The target is a DUF4411 family protein from Stomatobaculum: MKREIFLIDTNAFISPYRTYYPFDLAPSFWGFLEQSMATGDIVLLDVVYDEVTKGDDDLSQWLSGVAPQCLKRGQADILAVYKQILNDIQQAKTHTGQPLYNAKALNEWAQNDIADPWLVATAKARDYTLVSFESPSGALGASTLGRVKIPDEAKKFGVKCCNLFEMMRALQFQFK

The starting binder is a 112-residue nanobody: EVQLVESGGGLVQAGGSLRLSCVASGINLKFYSMAWYRQPPGNERDWVATIGRFSNEYADSVKGRFTVSRDNAKNTLYLQMNSLEPEDTATYYCWDQKNEIWGQGTLVTVSS

Folding the sequences together gives this model.
């Protein structure tokens, strides 16, 4: 049986840090991330690392000091899927044949340093489970949208998504 | 410039203990993941232990016998080695993962 490998987004760091798992109250969650990145059970994409470490807070210092081996997004297999995703959102239509995504949505995802399309592309190319904090659109195709959502594109490309707790359970994490 | 200096190696009888030190300069160890590696005579370097801010990890061969720690005030990394075996004979190195810097090594010889 192939072992499940998880690809995490920026919010897997920022949301726990800012809300429910601050460093002083939940150090074991952060130790779990350190260990899982070291074993390769959690993969960190270069663009996600860069986004988290741009800041100058304790979270940024911690991740910079861990210095994990990041996956480089520009590899041929990942890049091929990334181009397919950008083409897909540009060509996508509502149920009535109008563009599904407006110019704001398309321009946002077209930026090279925006992680979301790279995360979907990487998860597809490498058969990773994508950890996402976004909910899928409720009525996708009913009207033109101002944002592309990770779960909507992940579904189109056959990428499995999960939430943070599903990943934690799969990797058998427990607070100590 | 980052420099790592190991010390504390020597000759010890099987079952004995040693504590290795790695003094860092040019970095603040508080913020860095650091590791110990060892190179047995005629072999490649093997990972021994890693200390991160929130976790410690050990190779299976040393788990329960070795303990990694740090003293941030002295900017020093430690490896406490207990219940030493002849197979632990090696040159021990500290490793700075972020800067990819090795120390010069300290030799540990465990006699039977």
């Amino acid at each position: 049986m192939k072992r499940e490998i998880f690809l995490i987004d920026t919010n897997a760091f920022i949301s726990p840090y800012r809300t429910y798992y601050p460093f002083d109250l939940a150090p074991s969650f952060w130790g779990f991330l350190e260990q899982s990145m070291a074993t390769g059970d959690i993969v960190l994409l270069d663009v996600v690392y860069d986004e988290v470490t741009k800041g100058d807070d304790d979270l940024s210092q911690w991740l910079s000091g861990v210095a994990p081996q990041c996956l480089k997004r520009g590899q041929a297999d990942i890049l091929a899927v990334y181009k397919q995703i950008l083409n897909d959102i540009q060509q996508a239509k509502t149920h009535t044949g109008q563009p599904l995504y407006n110019a704001k949505a398309l321009n946002e995802w077209a930026q090279n340093d925006i992680a979301d399309p790279w995360l979907v592309a990487t998860a597809k190319a490498r058969d990773y489970t994508l950890v996402s904090f976004e909910s899928p659109s409720g009525a996708l195709g009913a009207s033109t949208l101002g944002r592309v959502k990770i779960p909507d594109e992940a579904k189109k490309f056959g990428v499995k998504c999960c939430n943070l707790f599903e990943m934690m359970r799969a990797l058998q994490f427990q607070f100590k | 410039e980052v420099q790592l200096v190991e010390s504390g190696g020597g000759l010890v009888q099987a079952g004995g203990s040693l504590r290795l030190s790695c003094v860092a300069s040019g970095i603040n160890l508080k913020f860095y993941s650091m590791a110990w590696y060892r190179q047995p005579p005629g072999n490649e370097r093997d990972w021994v232990a890693t200390i991160g801010r929130f976790s410690n990890e050990y190779a299976d061969s040393v788990k329960g016998r070795f303990t990694v720690s740090r003293d941030n005030a002295k900017n020093t990394l430690y490896l406490q080695m207990n219940s030493l075996e002849p197979e632990d004979t090696a040159t021990y190195y500290c490793w700075d993962q972020k800067n990819e810097i090795w120390g010069q090594g300290t030799l540990v010889t465990v006699s039977s």

The site is largely helical. The binder's CDR2 loop meets a hydrophobic patch of target Phe23, Pro27, Trp30 and Trp62, bordered by polar Glu34, Gln35 and Asp58. CDR1 and CDR3 lie along target Gln61 to Ala67, where a helix gives way to a loop.

Numbering is sequential along each chain and follows no antibody scheme. All structures and outcomes here are computed predictions, plausible but untested by experiment.

## Trial 1: N56I

Binder Asn56, in CDR2, only grazes target Gln35. N56I is evaluated against the starting design, and the predicted effect on binding is favorable, so it is carried forward. Ile56 grazes Gln35 just as lightly, and binder Lys98 stops packing against target Ala67. These contacts do not explain the gain.

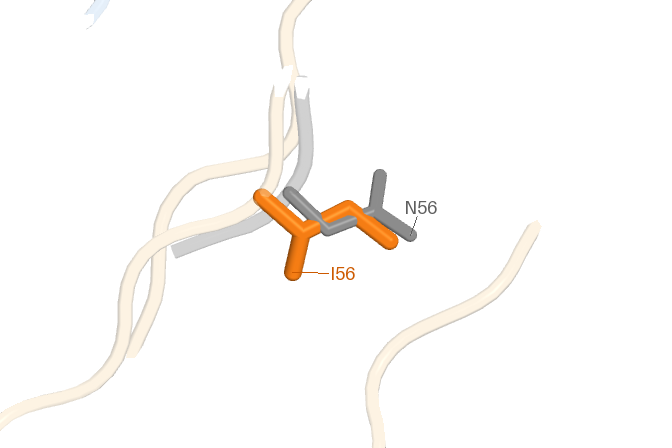
N56I, with the old side chain gray and the new one orange; target residues are blue in close-ups, but none is near enough to appear here. The close-ups each come from a single predicted structure, whose polar contacts are dashed; a bond that most other predictions lack is treated as absent in the text.

## Trial 2: Q97F

Binder Gln97, in CDR3, hydrogen-bonds to the backbone of target Val66 and Ala67. Against the running best, Q97F is predicted to make a poorer binder and is dropped. Phe97 finds no lasting contact, and binder Ser55 stops packing against target Gln35. In this design, the ring seems to give up polar contacts for nothing in return.

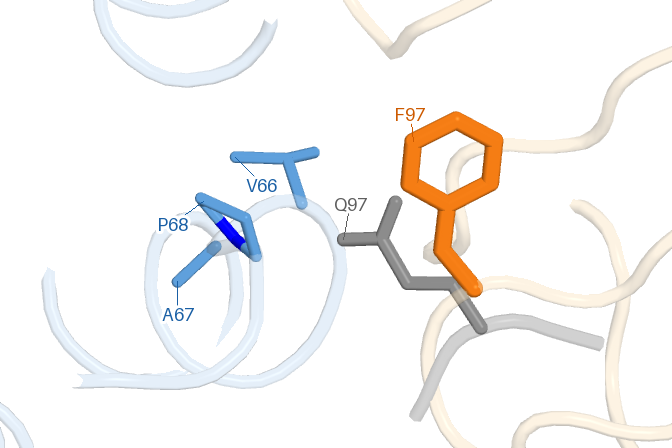
Q97F beside target Val66, Ala67 and Pro68.

## Trial 3: S55N

Binder Ser55, in CDR2, rests against target Gly31, Glu34 and Gln35, with both backbone and side-chain hydrogen bonds to Glu34. The predicted binding outlook for S55N is negative, so serine stays. Asn55 keeps the backbone bond but loses the side-chain bond and the Gln35 packing. Its larger amide probably fits this helix surface less well than a small hydroxyl.

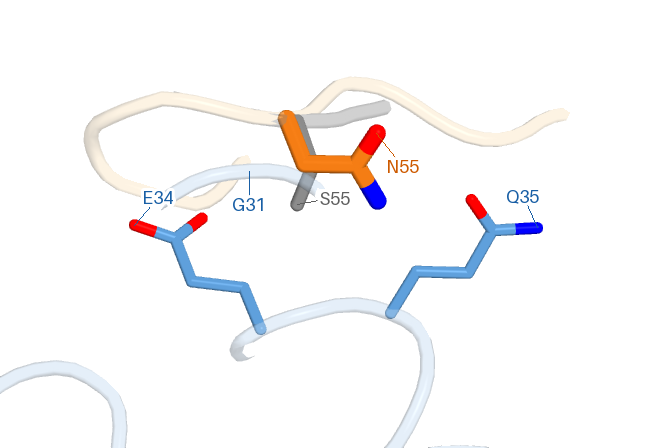
S55N with target Gly31, Glu34 and Gln35.

## Trial 4: S33L and E100Q

Binder Ser33, in CDR1, shares a backbone hydrogen bond with target Gly65, while binder Glu100, in CDR3, has no stable partner on the target. With S33L and E100Q together, predicted binding goes up, and both join the running best.

Leu33 keeps the backbone bond and packs against target Glu34, Ala38 and Val66, while Gln100 reaches target Gln69. Binder Ser55 gains a hydrogen bond to target Gln35, binder Lys98 gains one to the backbone of target Ser64, and binder Gln97 now packs against target Pro68. Leucine plausibly suits the nonpolar alanine and valine, but neither mutation can be credited alone.

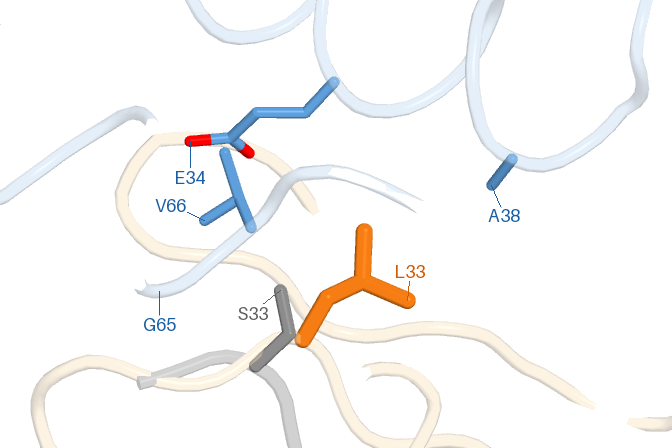
S33L among target Glu34, Ala38, Gly65 and Val66.

## Trial 5: F31K

Binder Phe31, in CDR1, leans on target Gln61. For F31K, the computed call on binding is neutral, and the running best stands. Lys31 only brushes target Gly65 and Val66, which suggests that the ring's contact with Gln61 contributes little.

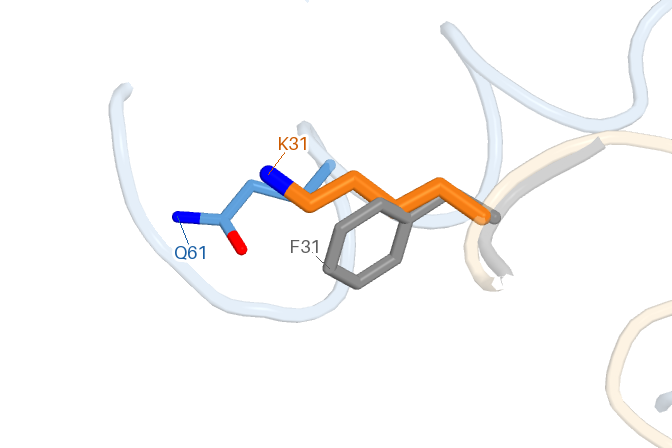
F31K beside target Gln61.

## Trial 6: F31S and F54Y

Binder Phe31 touches target Gln61. Binder Phe54, in CDR2, nestles among target Phe23, Pro27, Trp30, Glu34 and Trp62, and its backbone hydrogen-bonds to Glu34. Together, F31S and F54Y are predicted to leave a poorer binder, and neither is kept.

Ser31 skims target Gly65 and Val66, and Tyr54 retains the phenylalanine's contacts, but binder Arg53 loses its salt bridge to target Asp58. That loss may account for the decline, though it cannot be assigned to either mutation.

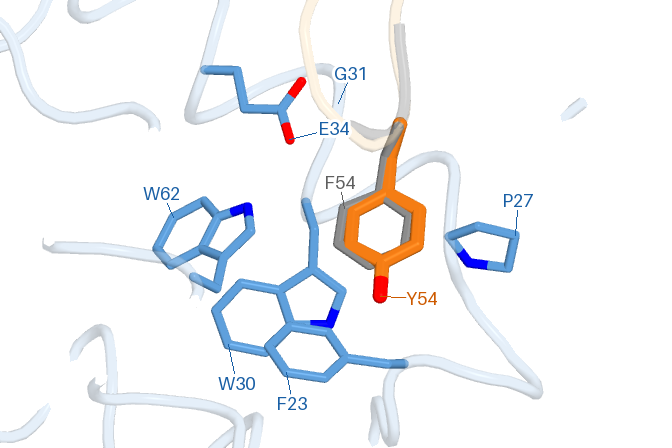
F54Y among target Phe23, Pro27, Trp30, Glu34 and Trp62.

## Trial 7: Q97N

Binder Gln97 bonds to the backbone of target Val66 and Ala67 and packs against Pro68. The modelled binding outlook for Q97N is neutral, and glutamine stays. The shorter Asn97 makes only glancing contact with target Val66 through Gln69. The glutamine's hydrogen bonds thus appear dispensable, at least when a small polar residue takes its place.

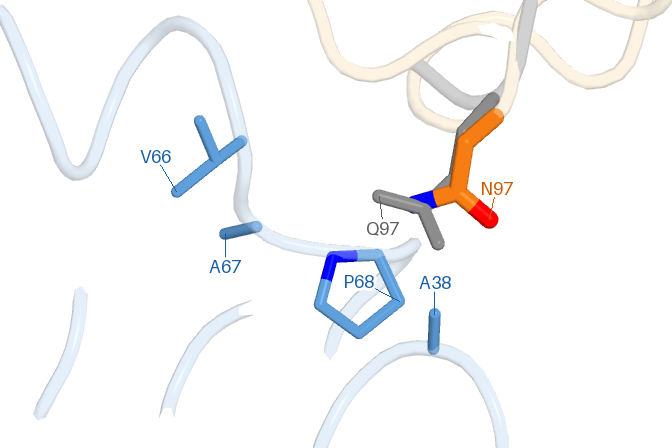
Q97N near target Ala38, Val66, Ala67 and Pro68.

## Trial 8: F54R

Binder Phe54 sits in the hydrophobic patch around target Trp30 and Trp62. With F54R, predicted binding falls sharply, and the mutation is discarded. The model cannot place this binder reliably, so there are no new contacts to describe. A likely cause is the cost of burying a charge among nonpolar side chains.

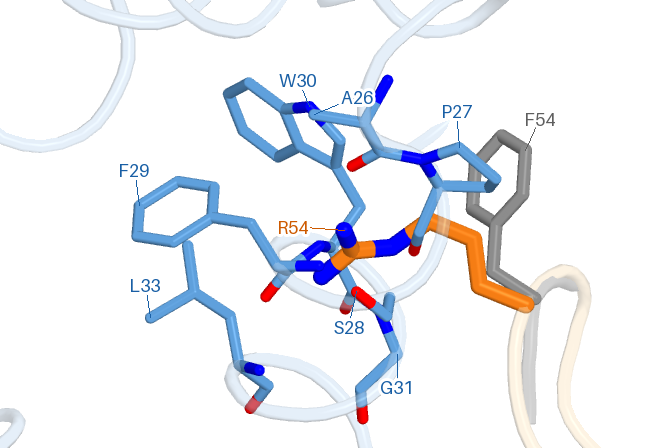
F54R laid onto the earlier design's pose, near target Pro27, Phe29, Trp30 and Gly31.

## Trial 9: T50N

Binder Thr50, in CDR2, packs against target Gln35 and makes a backbone hydrogen bond to it. The predicted effect of T50N on binding is neutral, so threonine remains. Asn50 loses the packing but still hydrogen-bonds to Gln35, apparently an even trade between polar residues.

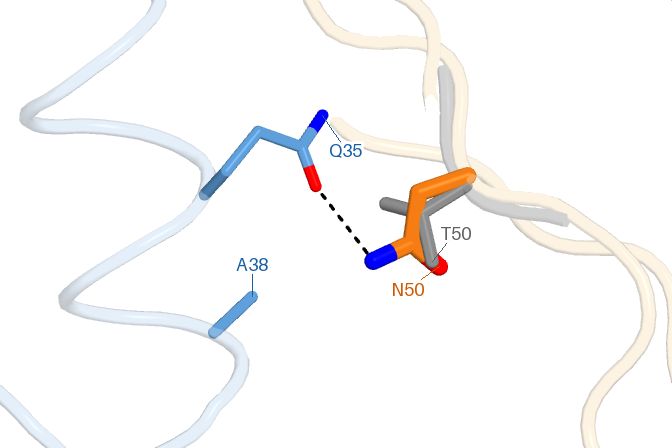
T50N beside target Gln35 and Ala38.

## Trial 10: S55H

Binder Ser55 now hydrogen-bonds to target Glu34 and Gln35 and lies against Gly31 and Gln35. Against the running best, S55H is expected to weaken binding and is set aside.

His55 keeps the Glu34 bonds but loses the bond to Gln35, which binder Glu57 picks up. Binder Leu33 also stops packing against target Glu34. As with asparagine, a larger side chain seems to fit poorly so close to the helix.

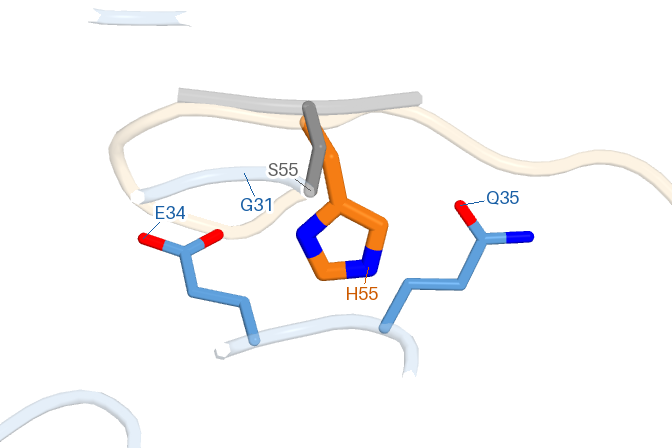
S55H with target Gly31, Glu34 and Gln35.

## Trial 11: Q97V

Binder Gln97 reaches the backbone of target Val66 and Ala67 and rests on Pro68. The computed binding outlook for Q97V is negative, and the running best is unchanged. Val97 holds no persistent contact, and binder Leu33 loses its packing with target Glu34. Valine may be too short to pack here, while lacking the polarity that makes asparagine tolerable.

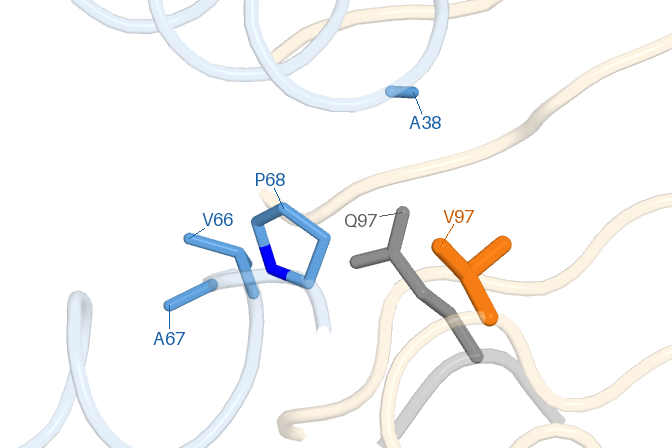
Q97V near target Ala38, Val66, Ala67 and Pro68.

## Trial 12: F54S

The ring of binder Phe54 contacts target Phe23, Pro27, Trp30 and Trp62. With F54S, modelled binding drops steeply, so phenylalanine stays. No dependable arrangement of the complex emerges. Serine is uncharged, which suggests that losing the large nonpolar ring is damaging in itself.

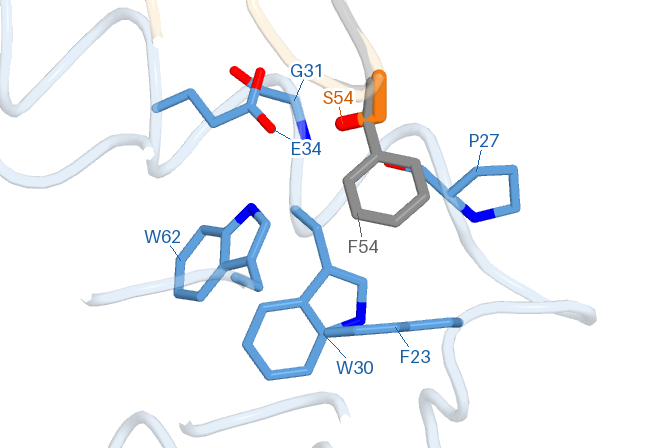
F54S laid onto the earlier design's pose, among target Phe23, Pro27, Trp30 and Trp62.

## Trial 13: F54D

Besides the hydrophobic patch, binder Phe54 touches target Glu34. For F54D, the computed call on binding is strongly unfavorable, and the mutation is dropped. Again the binder's placement is too uncertain to read contacts from. Aspartate presumably leaves the patch unfilled, and its charge may also repel Glu34.

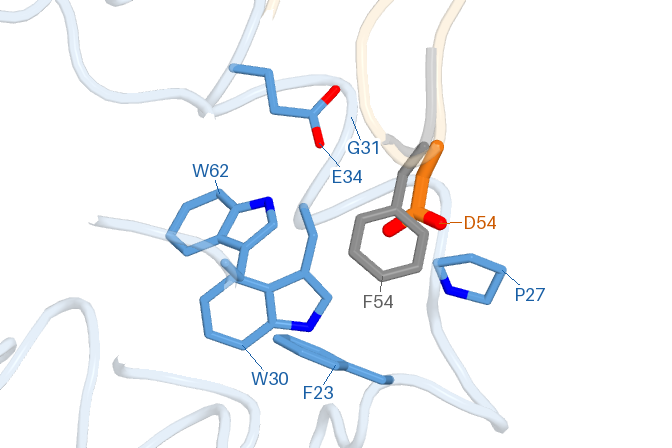
F54D laid onto the earlier design's pose, among target Phe23, Trp30, Glu34 and Trp62.

## Trial 14: Q97F

Binder Gln97 still bonds to the backbone of target Val66 and Ala67 and touches Pro68. Against the present running best, Q97F is predicted to make a better binder and is carried forward.

Phe97 packs against target Ala38 and Pro68, nonpolar partners suited to a ring, and forms a backbone-to-backbone hydrogen bond with target Gln69. Binder Phe31 gains a similar bond with target Val66, while binder Lys98 stops packing against target Ser64.

The same mutation fares worse in trial 2, and the designs differ only by S33L and E100Q. That pair probably helps seat the ring, so a mutation's value can depend on its neighbors.

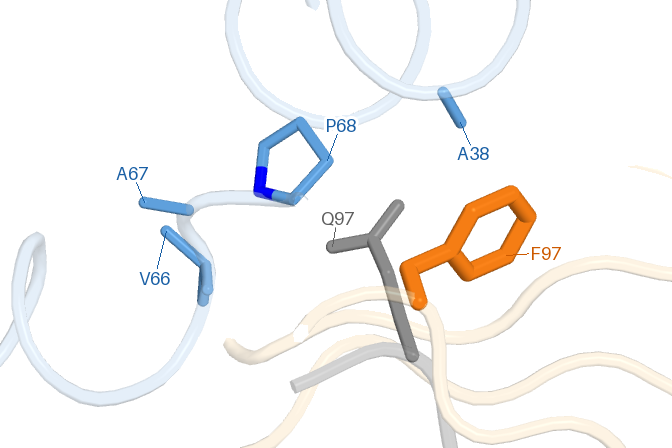
Q97F near target Ala38, Val66, Ala67 and Pro68.

## Trial 15: K98Q

Binder Lys98, in CDR3, hydrogen-bonds to target Tyr49 and the backbone of target Ser64. The predicted binding outlook for K98Q is strongly negative, so lysine stays. Gln98 keeps the Ser64 bond but loses Tyr49. The backbone bonds from binder Phe31 to target Val66 and from binder Phe97 to target Gln69 also vanish. Lysine's long, charged side chain may anchor CDR3 and support the contacts around it.

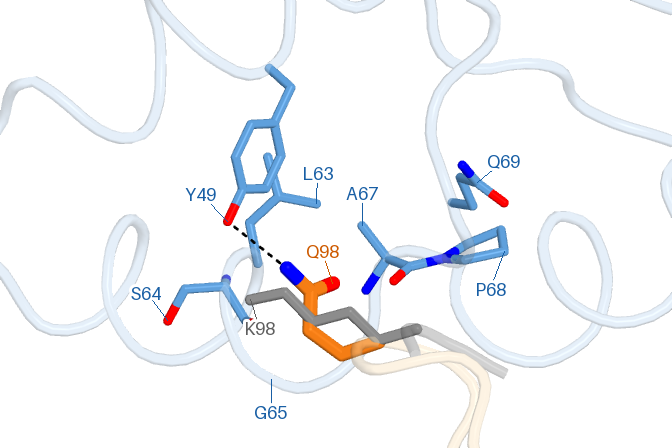
K98Q with target Tyr49, Ser64, Ala67 and Gln69.

## Trial 16: Y32R

Binder Tyr32, in CDR1, lies against target Gly65. With Y32R, predicted binding goes up, and the mutation is kept. Arg32 scarcely reaches Gly65, and binder Phe31 loses both its packing with target Gln61 and its backbone bond with target Val66. The contacts offer no explanation for this improvement.

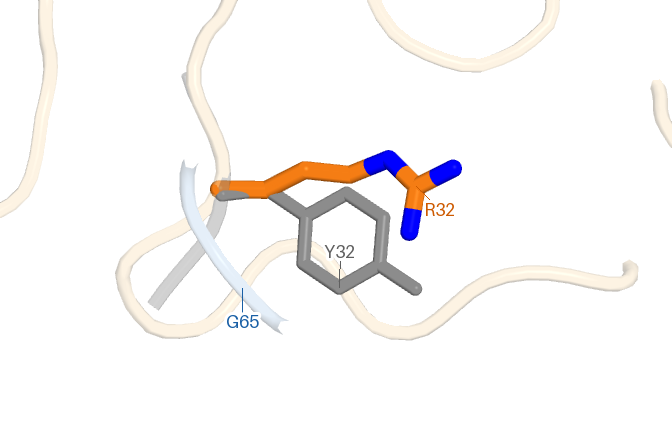
Y32R beside target Gly65.

## The resulting design

The overall best carries Y32R, S33L, N56I, Q97F and E100Q. It is predicted to bind far better than the starting design, with a confidently modelled interface.

Its sequence is: EVQLVESGGGLVQAGGSLRLSCVASGINLKFRLMAWYRQPPGNERDWVATIGRFSIEYADSVKGRFTVSRDNAKNTLYLQMNSLEPEDTATYYCWDFKNQIWGQGTLVTVSS

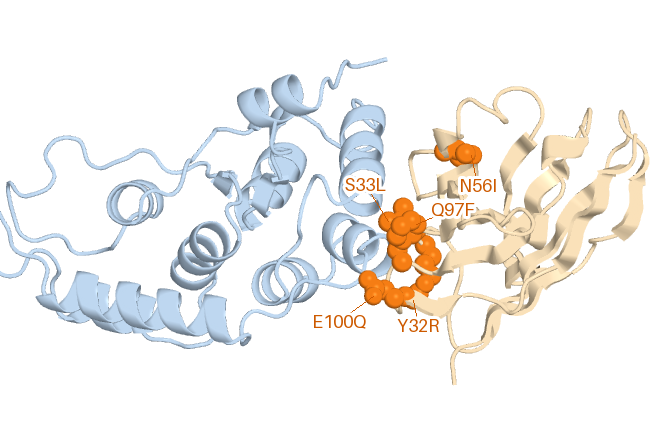
The whole final complex, with the target pale blue, the binder pale orange and the side chains that differ from the start as orange spheres.

## What this target wants

In CDR2, the predictions favor phenylalanine at binder position 54, filling the patch of target Phe23, Pro27, Trp30 and Trp62. Beside it, they favor a small serine at 55, bonded to target Glu34 and Gln35. Binder Arg53 adds a salt bridge to target Asp58, though no trial tests it directly.

In CDR3, they favor lysine at 98, reaching target Tyr49 and Ser64. Phenylalanine at 97 suits target Ala38 and Pro68 once binder Leu33 and Gln100 are present. Binder Ile56 and Arg32 are preferred for unclear reasons, while positions 31 and 50 tolerate some change.

The predictions argue against charged or small polar residues at binder position 54, bulkier residues at 55, valine at 97, and trading the lysine at 98 for glutamine.